User: What is this target, and where does my 79-residue minibinder sit on it?

Target: MSAEQLNELVAAYESGISSNQLVIGYGIAKGTVLKLLRANNVTMRGQGLNAATAKQAAALYRNGKSLAAAGAMFDVDPTTVRSALIKHLKRHGIQGVSCST

Starting binder: SMAEVYAREREVLAAIRDFRAGRTSATRSRLETLKMRYLIKARVFVYYVKKADRAANIPQSLLDMVKSTLARAQNVLNQ

The predicted pose of the binder on its target:
């Protein structure tokens, strides 16, 4: 991988591209992607949404962030964020809401 | 560069046509790969523009291209 491609990979990750998306785009193994990111001192985002990160994603969404922008913070797709937000709303007693976004 | 973003866009549009003409593992894989390359190029372009904007040295035409790039990428990737 060229120095140019490496710089692009790092910038892409920092812009919100997931590690899985980098695998697909560059055609390299996930372990290689993670190794390259660590070697460049990139702070790795969490994988998937748990209760704590779903709460943070909901806060971002309430503050006007898109599903895609909120998902980028946690290395997840917008669909995953939407599913997590639906669960969050149901847990807080908002019945009848399927998906508003 | 924007030229690279536009080139990746054209490749994705062609790959969409190929996949719709024949839903094979090869055409699906090609489309998925090209969509990701396009997303990468678009996001990296926007990332560097935003980084330079924080340094207050971006021409307005480049900021307009960022807005256009984000809108075009979203439209293409939703196909």

Advisor: It is a helix-turn-helix domain protein from Mycobacteroides abscessus. The site is mostly helical, with a nonpolar patch (A11, A12, I17, L22, I24, Y26) beside acidic E8 and E14. The binder's second helix lays M36, L39, I40 and V44 across it, while binder K41 forms a salt bridge with target E8. All structures and binding changes here are computed, not measured.

User: Say whether L39Y hurts or helps binding.

Advisor: Neither, by prediction. Tyrosine rests against target I17 as leucine does, and binder I40 also reaches I17. The ring seems to add little, so the starting design remains the running best.

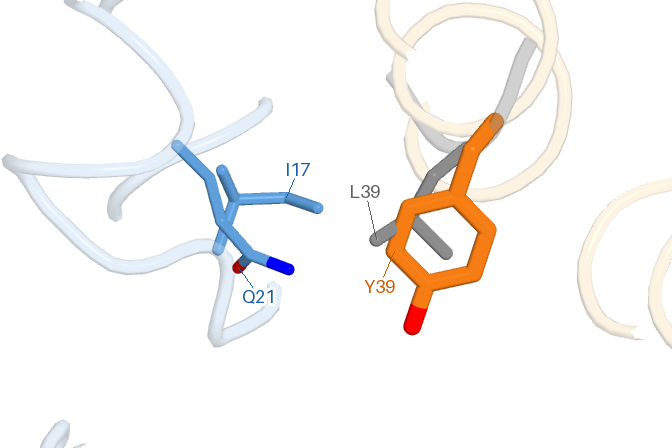
L39Y near target I17 and Q21, with the old side chain gray, the new one orange and target residues blue. Each close-up shows one of several predicted models, with close polar atoms joined by dashes; only those that persist from model to model count as bonds in the text.

User: Does A3P with Y38L make this a weaker binder?

Advisor: No, a stronger one is predicted, and both mutations enter the running best. Neither position 3, in the first helix, nor 38, in the second, steadily touches the target before or after. Binder I40 gains contact with target I17, but it also does with L39Y, so the contacts leave the improvement unexplained.

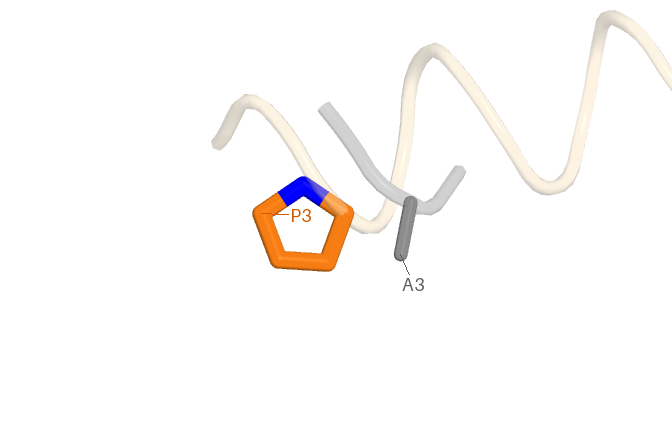
A3P, with no target residue close enough to draw.

User: Does binding get worse or better with E4T and V44I?

Advisor: Much worse, most likely. Threonine removes a like-charge pairing between binder E4 and target E4, while isoleucine keeps valine's contacts with target E8 and A12 but loses A11. Binder R37, which in the running best engages target E8 and Y26, trades them for the G25 backbone. Extra bulk may fit poorly against the alanines, though neither mutation is tested alone.

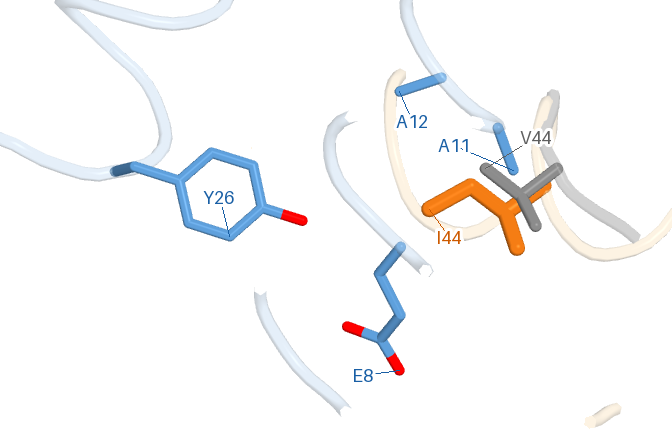
V44I beside target E8, A11, A12 and Y26.

User: Do K41E and Y48E weaken binding?

Advisor: Yes, greatly, in the prediction, and the binder sits differently. Position 41 gives up its salt bridge with target E8 and lies against I17, while position 48 leaves target A11. Two new carboxylates are plausibly repelled by this acidic surface.

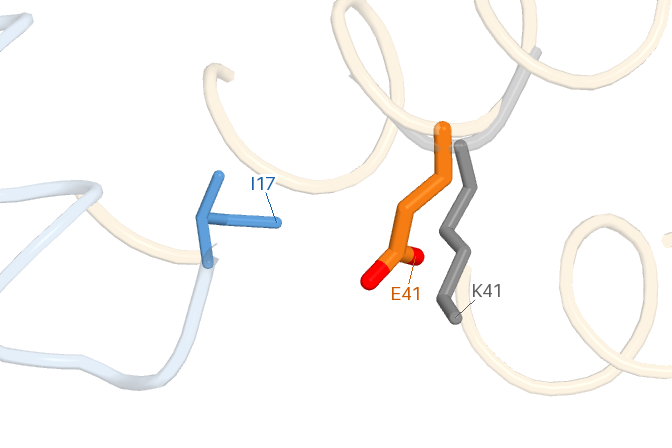
K41E near target I17, with the old binder laid onto the new pose.

User: Suppose R43E is introduced. What happens to binding?

Advisor: Probably little change at all, so it is not kept. Glutamate touches target I17 as arginine does, and binder T33 gains a hydrogen bond to the backbone of target I24. A positive charge seems unnecessary at 43.

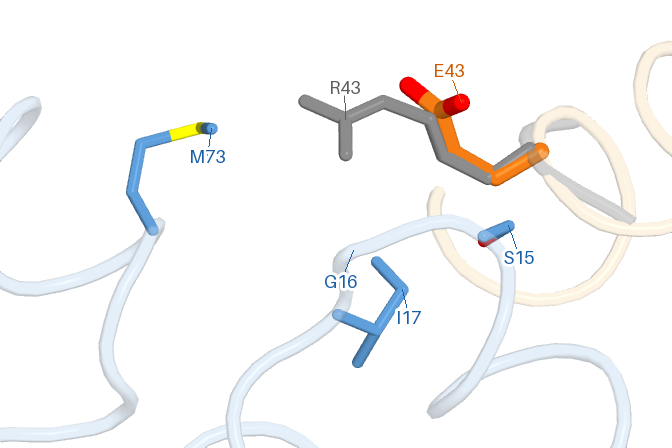
R43E beside target S15, G16, I17 and M73.

User: What's the binding verdict on Y47M?

Advisor: Indifferent: no real predicted change, and tyrosine stays. Methionine still covers target A11 and S15 but loses E14, hydrogen bond included. Binder R37 also loses its hydrogen bond to target Y26. New contacts from binder T33 and I40 to target I24 and A12, respectively, may compensate.

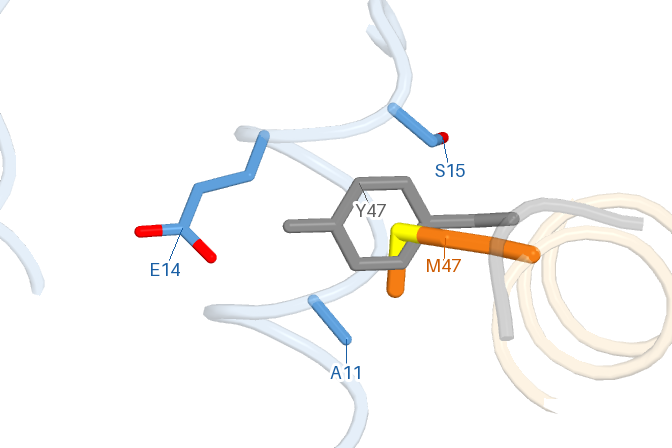
Y47M beside target A11, E14 and S15.

User: Does K41E with V44M hurt or help?

Advisor: It is predicted to hurt badly. The binder cannot be placed reliably, so its new contacts are unknown. Reversing the charge facing target E8 and lengthening the side chain over A11 and A12 could each contribute.

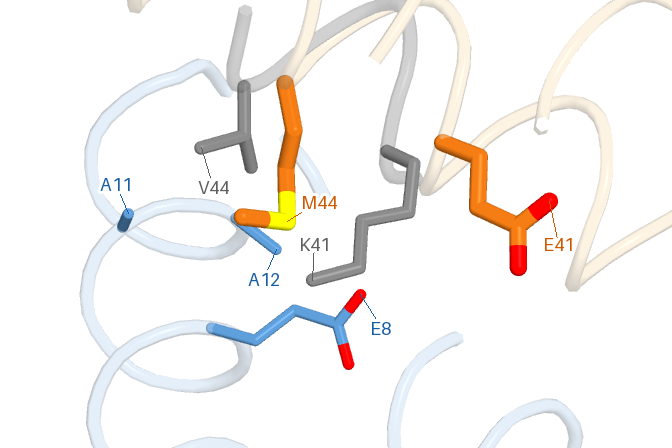
V44M and K41E with target E8, A11 and A12.

User: Does pairing E32K with K41E make a weaker binder?

Advisor: Yes, weaker, as modelled. Binder residue 32 goes from grazing target I24 to a salt bridge with target E4 in a changed pose, while residue 41 again leaves target E8 for I17. The new ion pair apparently cannot make up for the old arrangement.

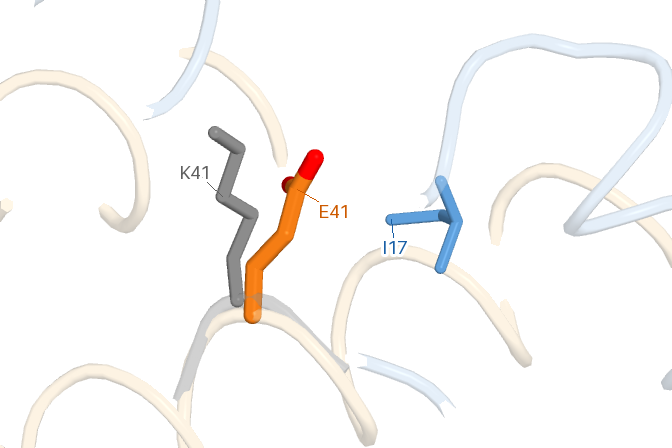
K41E and target I17, with the old binder overlaid on the new pose.

User: Is binding worse or better with M36F and L39I?

Advisor: Far worse, most likely. Phenylalanine keeps methionine's contacts with target Q21 and I24 but loses G25, and isoleucine only brushes target I17, where leucine rests. Binder R37 lets go of target E8 and Y26. A rigid ring or a branch near the backbone may fit less well, but this round cannot separate them.

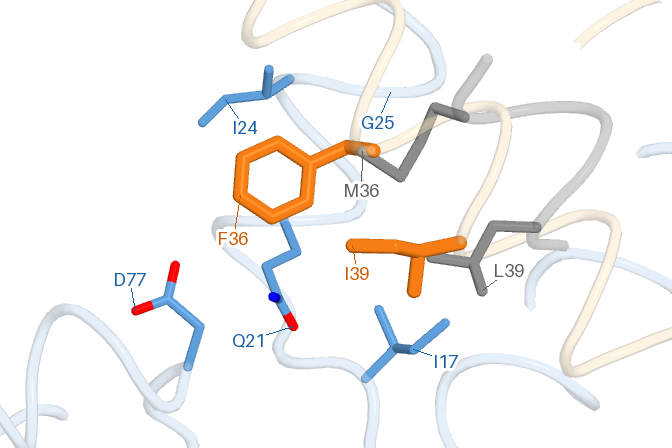
M36F and L39I near target I17, Q21, I24 and G25.

User: Do R43H and Y47I weaken binding?

Advisor: Yes, a large loss is expected. Histidine keeps target I17 and adds a hydrogen bond to S15, but isoleucine touches only S15, giving up A11 and E14. Binder R37 again loses target E8 and Y26. Isoleucine may lack the reach of tyrosine or methionine, though histidine could share the blame.

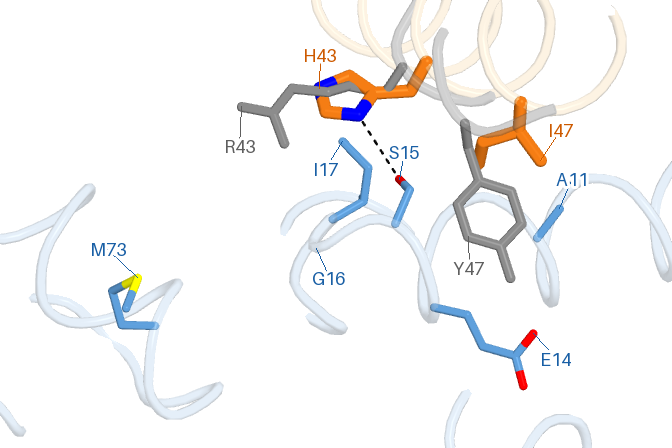
Y47I and R43H near target A11, E14, S15 and I17.

User: Suppose K41L and Y47F go in together. What happens?

Advisor: Binding would probably weaken sharply. Leucine cannot form lysine's salt bridge and hardly reaches target E8. Phenylalanine stays against target E14 and S15 but loses A11 and, lacking a hydroxyl, the hydrogen bond to E14. Binder R37's hydrogen bond to target Y26 goes too. Since Y47M sheds both bonds harmlessly, the missing lysine is the likelier cause.

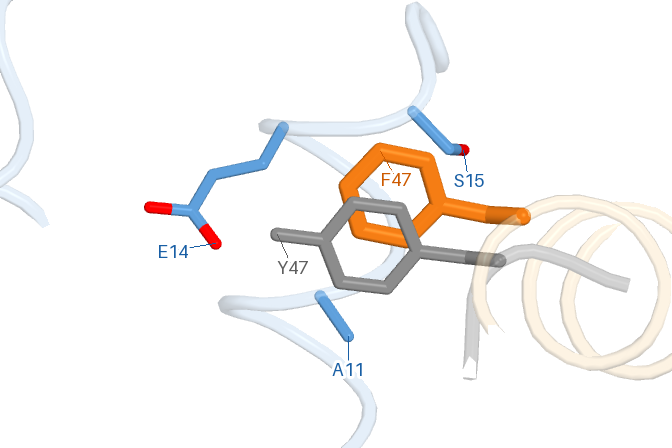
Y47F beside target A11, E14 and S15.

User: What's the verdict on R43L?

Advisor: Unfavorable: much weaker predicted binding. Leucine still touches target I17, while binder R37 shifts from target E8 and Y26 to the G25 backbone. Given that glutamate is tolerated, position 43 may prefer a flexible chain with a polar tip, but its own contacts do not explain the drop.

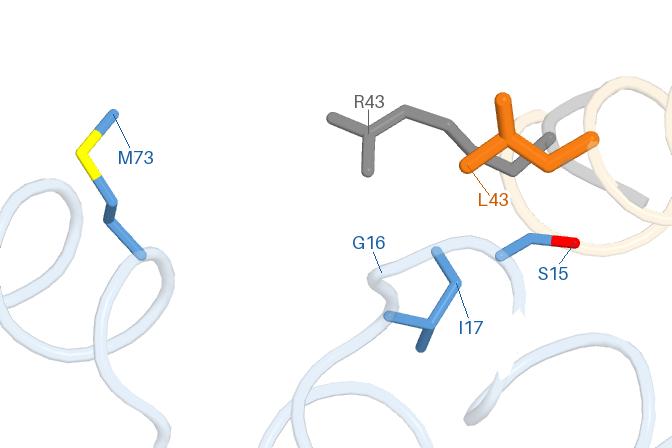
R43L beside target S15, G16, I17 and M73.

User: Say whether R37Y with K41A hurts or helps.

Advisor: It hurts severely in the prediction, which finds no dependable placement. In the running best, both binder residues form salt bridges with target E8, and R37 also touches target G25 and Y26. Removing both positive charges plausibly removes an anchor.

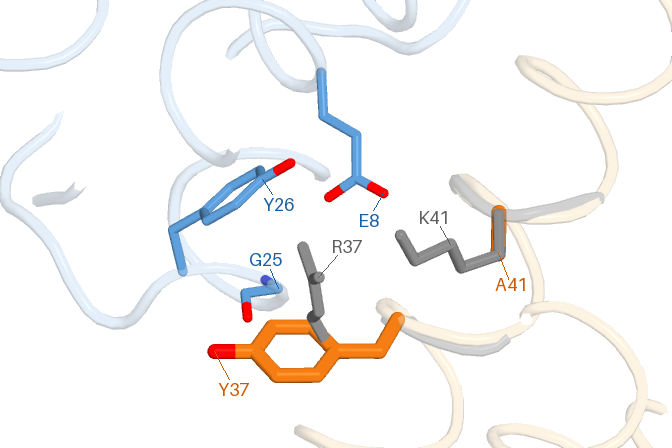
R37Y and K41A near target E8, G25 and Y26, with the variant laid onto the earlier design's pose.

User: Do K41E and R43M make this a weaker binder?

Advisor: Yes, far weaker by prediction, with a pose too uncertain to read. The original residues touch target E8 and I17, respectively. Every variant carrying K41E fares worse, suggesting repulsion from E8, although that mutation never appears alone.

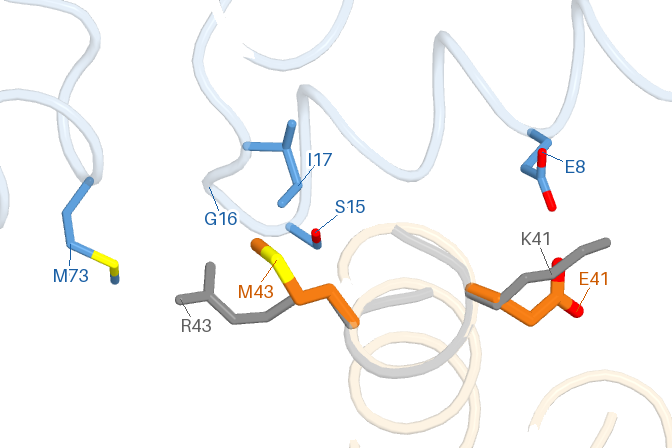
R43M and K41E near target E8, S15 and I17, with the variant laid onto the earlier design's pose.

User: Does binding get worse or better with Y48R?

Advisor: Better, most likely, and it joins the running best. Tyrosine leans on target A11, whereas arginine forms a salt bridge with target E4 and a hydrogen bond to N7. Its long, positive side chain appears to suit this polar edge. Binder R37 loses target E8 and Y26 here too, so that loss alone need not explain the earlier setbacks.

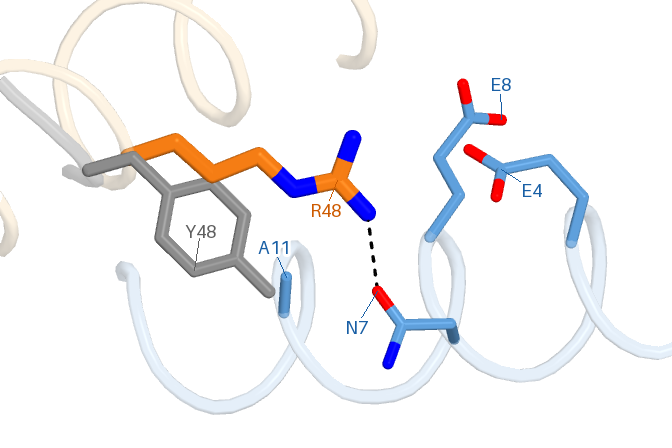
Y48R beside target E4, N7, E8 and A11.

User: Does I40L weaken binding?

Advisor: Yes, it is predicted to. Isoleucine touches target E8, I17 and Y26, while leucine retains only Y26. The two are the same size, so the position of the branch probably determines the fit.

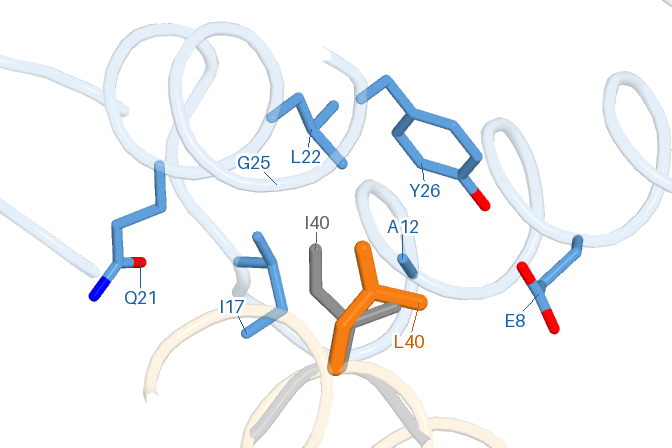
I40L among target E8, A12, I17, L22 and Y26.

User: Suppose R43Y and Y47L are introduced. What happens?

Advisor: Binding would probably weaken. Tyrosine lies against target S15 and I17 but lacks the hydrogen bond that arginine now makes to the S15 backbone. Leucine keeps target A11 and S15 but loses E14. Binder I40 gains target L22, and binder M36 loses target G25. The lost polar contacts may matter together, but neither mutation is isolated.

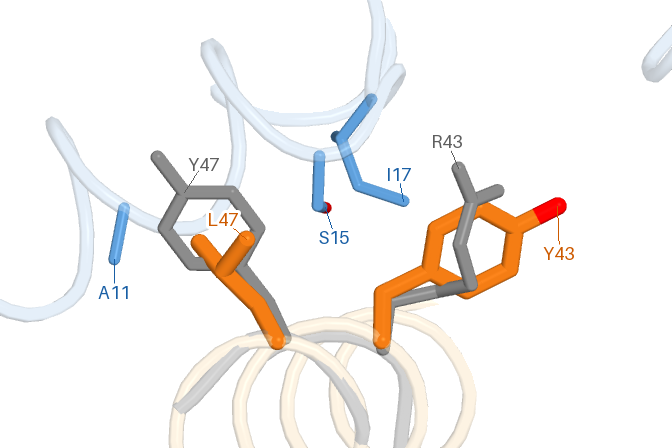
Y47L and R43Y near target A11, S15 and I17, with the old binder laid onto the new pose.

User: Which design comes out best overall?

Advisor: The one carrying A3P, Y38L and Y48R. It has a confidently modelled interface and is predicted to bind far better than the start.

Final binder: SMPEVYAREREVLAAIRDFRAGRTSATRSRLETLKMRLLIKARVFVYRVKKADRAANIPQSLLDMVKSTLARAQNVLNQ

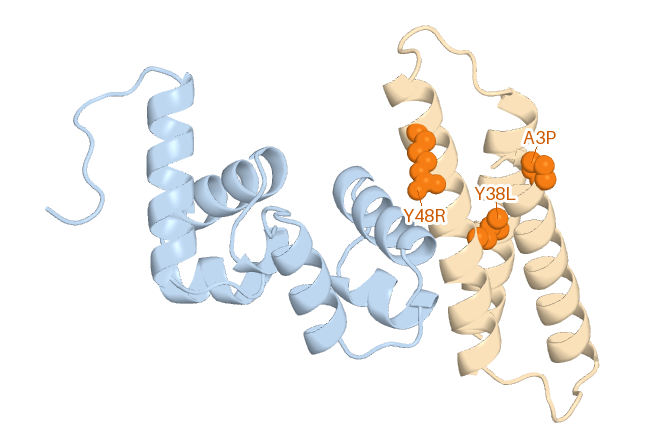
The final complex, with the target pale blue, the binder pale orange and side chains that differ from the start as orange spheres.

User: What does this target want from a binder?

Advisor: The predictions favor a helix with a closely fitted nonpolar face: binder I40 against target I17 and Y26, V44 over target A11 and A12, and M36 and L39 alongside. They also favor positive partners for the target's acids, with binder K41 at E8 and binder R48 at E4, while binder R37 bonds to the target's G25 backbone.

Binder position 47 seems to need reach, from tyrosine or methionine, and position 43 accepts arginine or glutamate. P3 and L38 help as a pair without steady target contact.

The predictions argue against leucine at 40 or 43. Less certainly, because the evidence comes from paired mutations, they disfavor removing the positive charge at 41, placing acids at 41 or 48, and adding bulk at 36 or 44.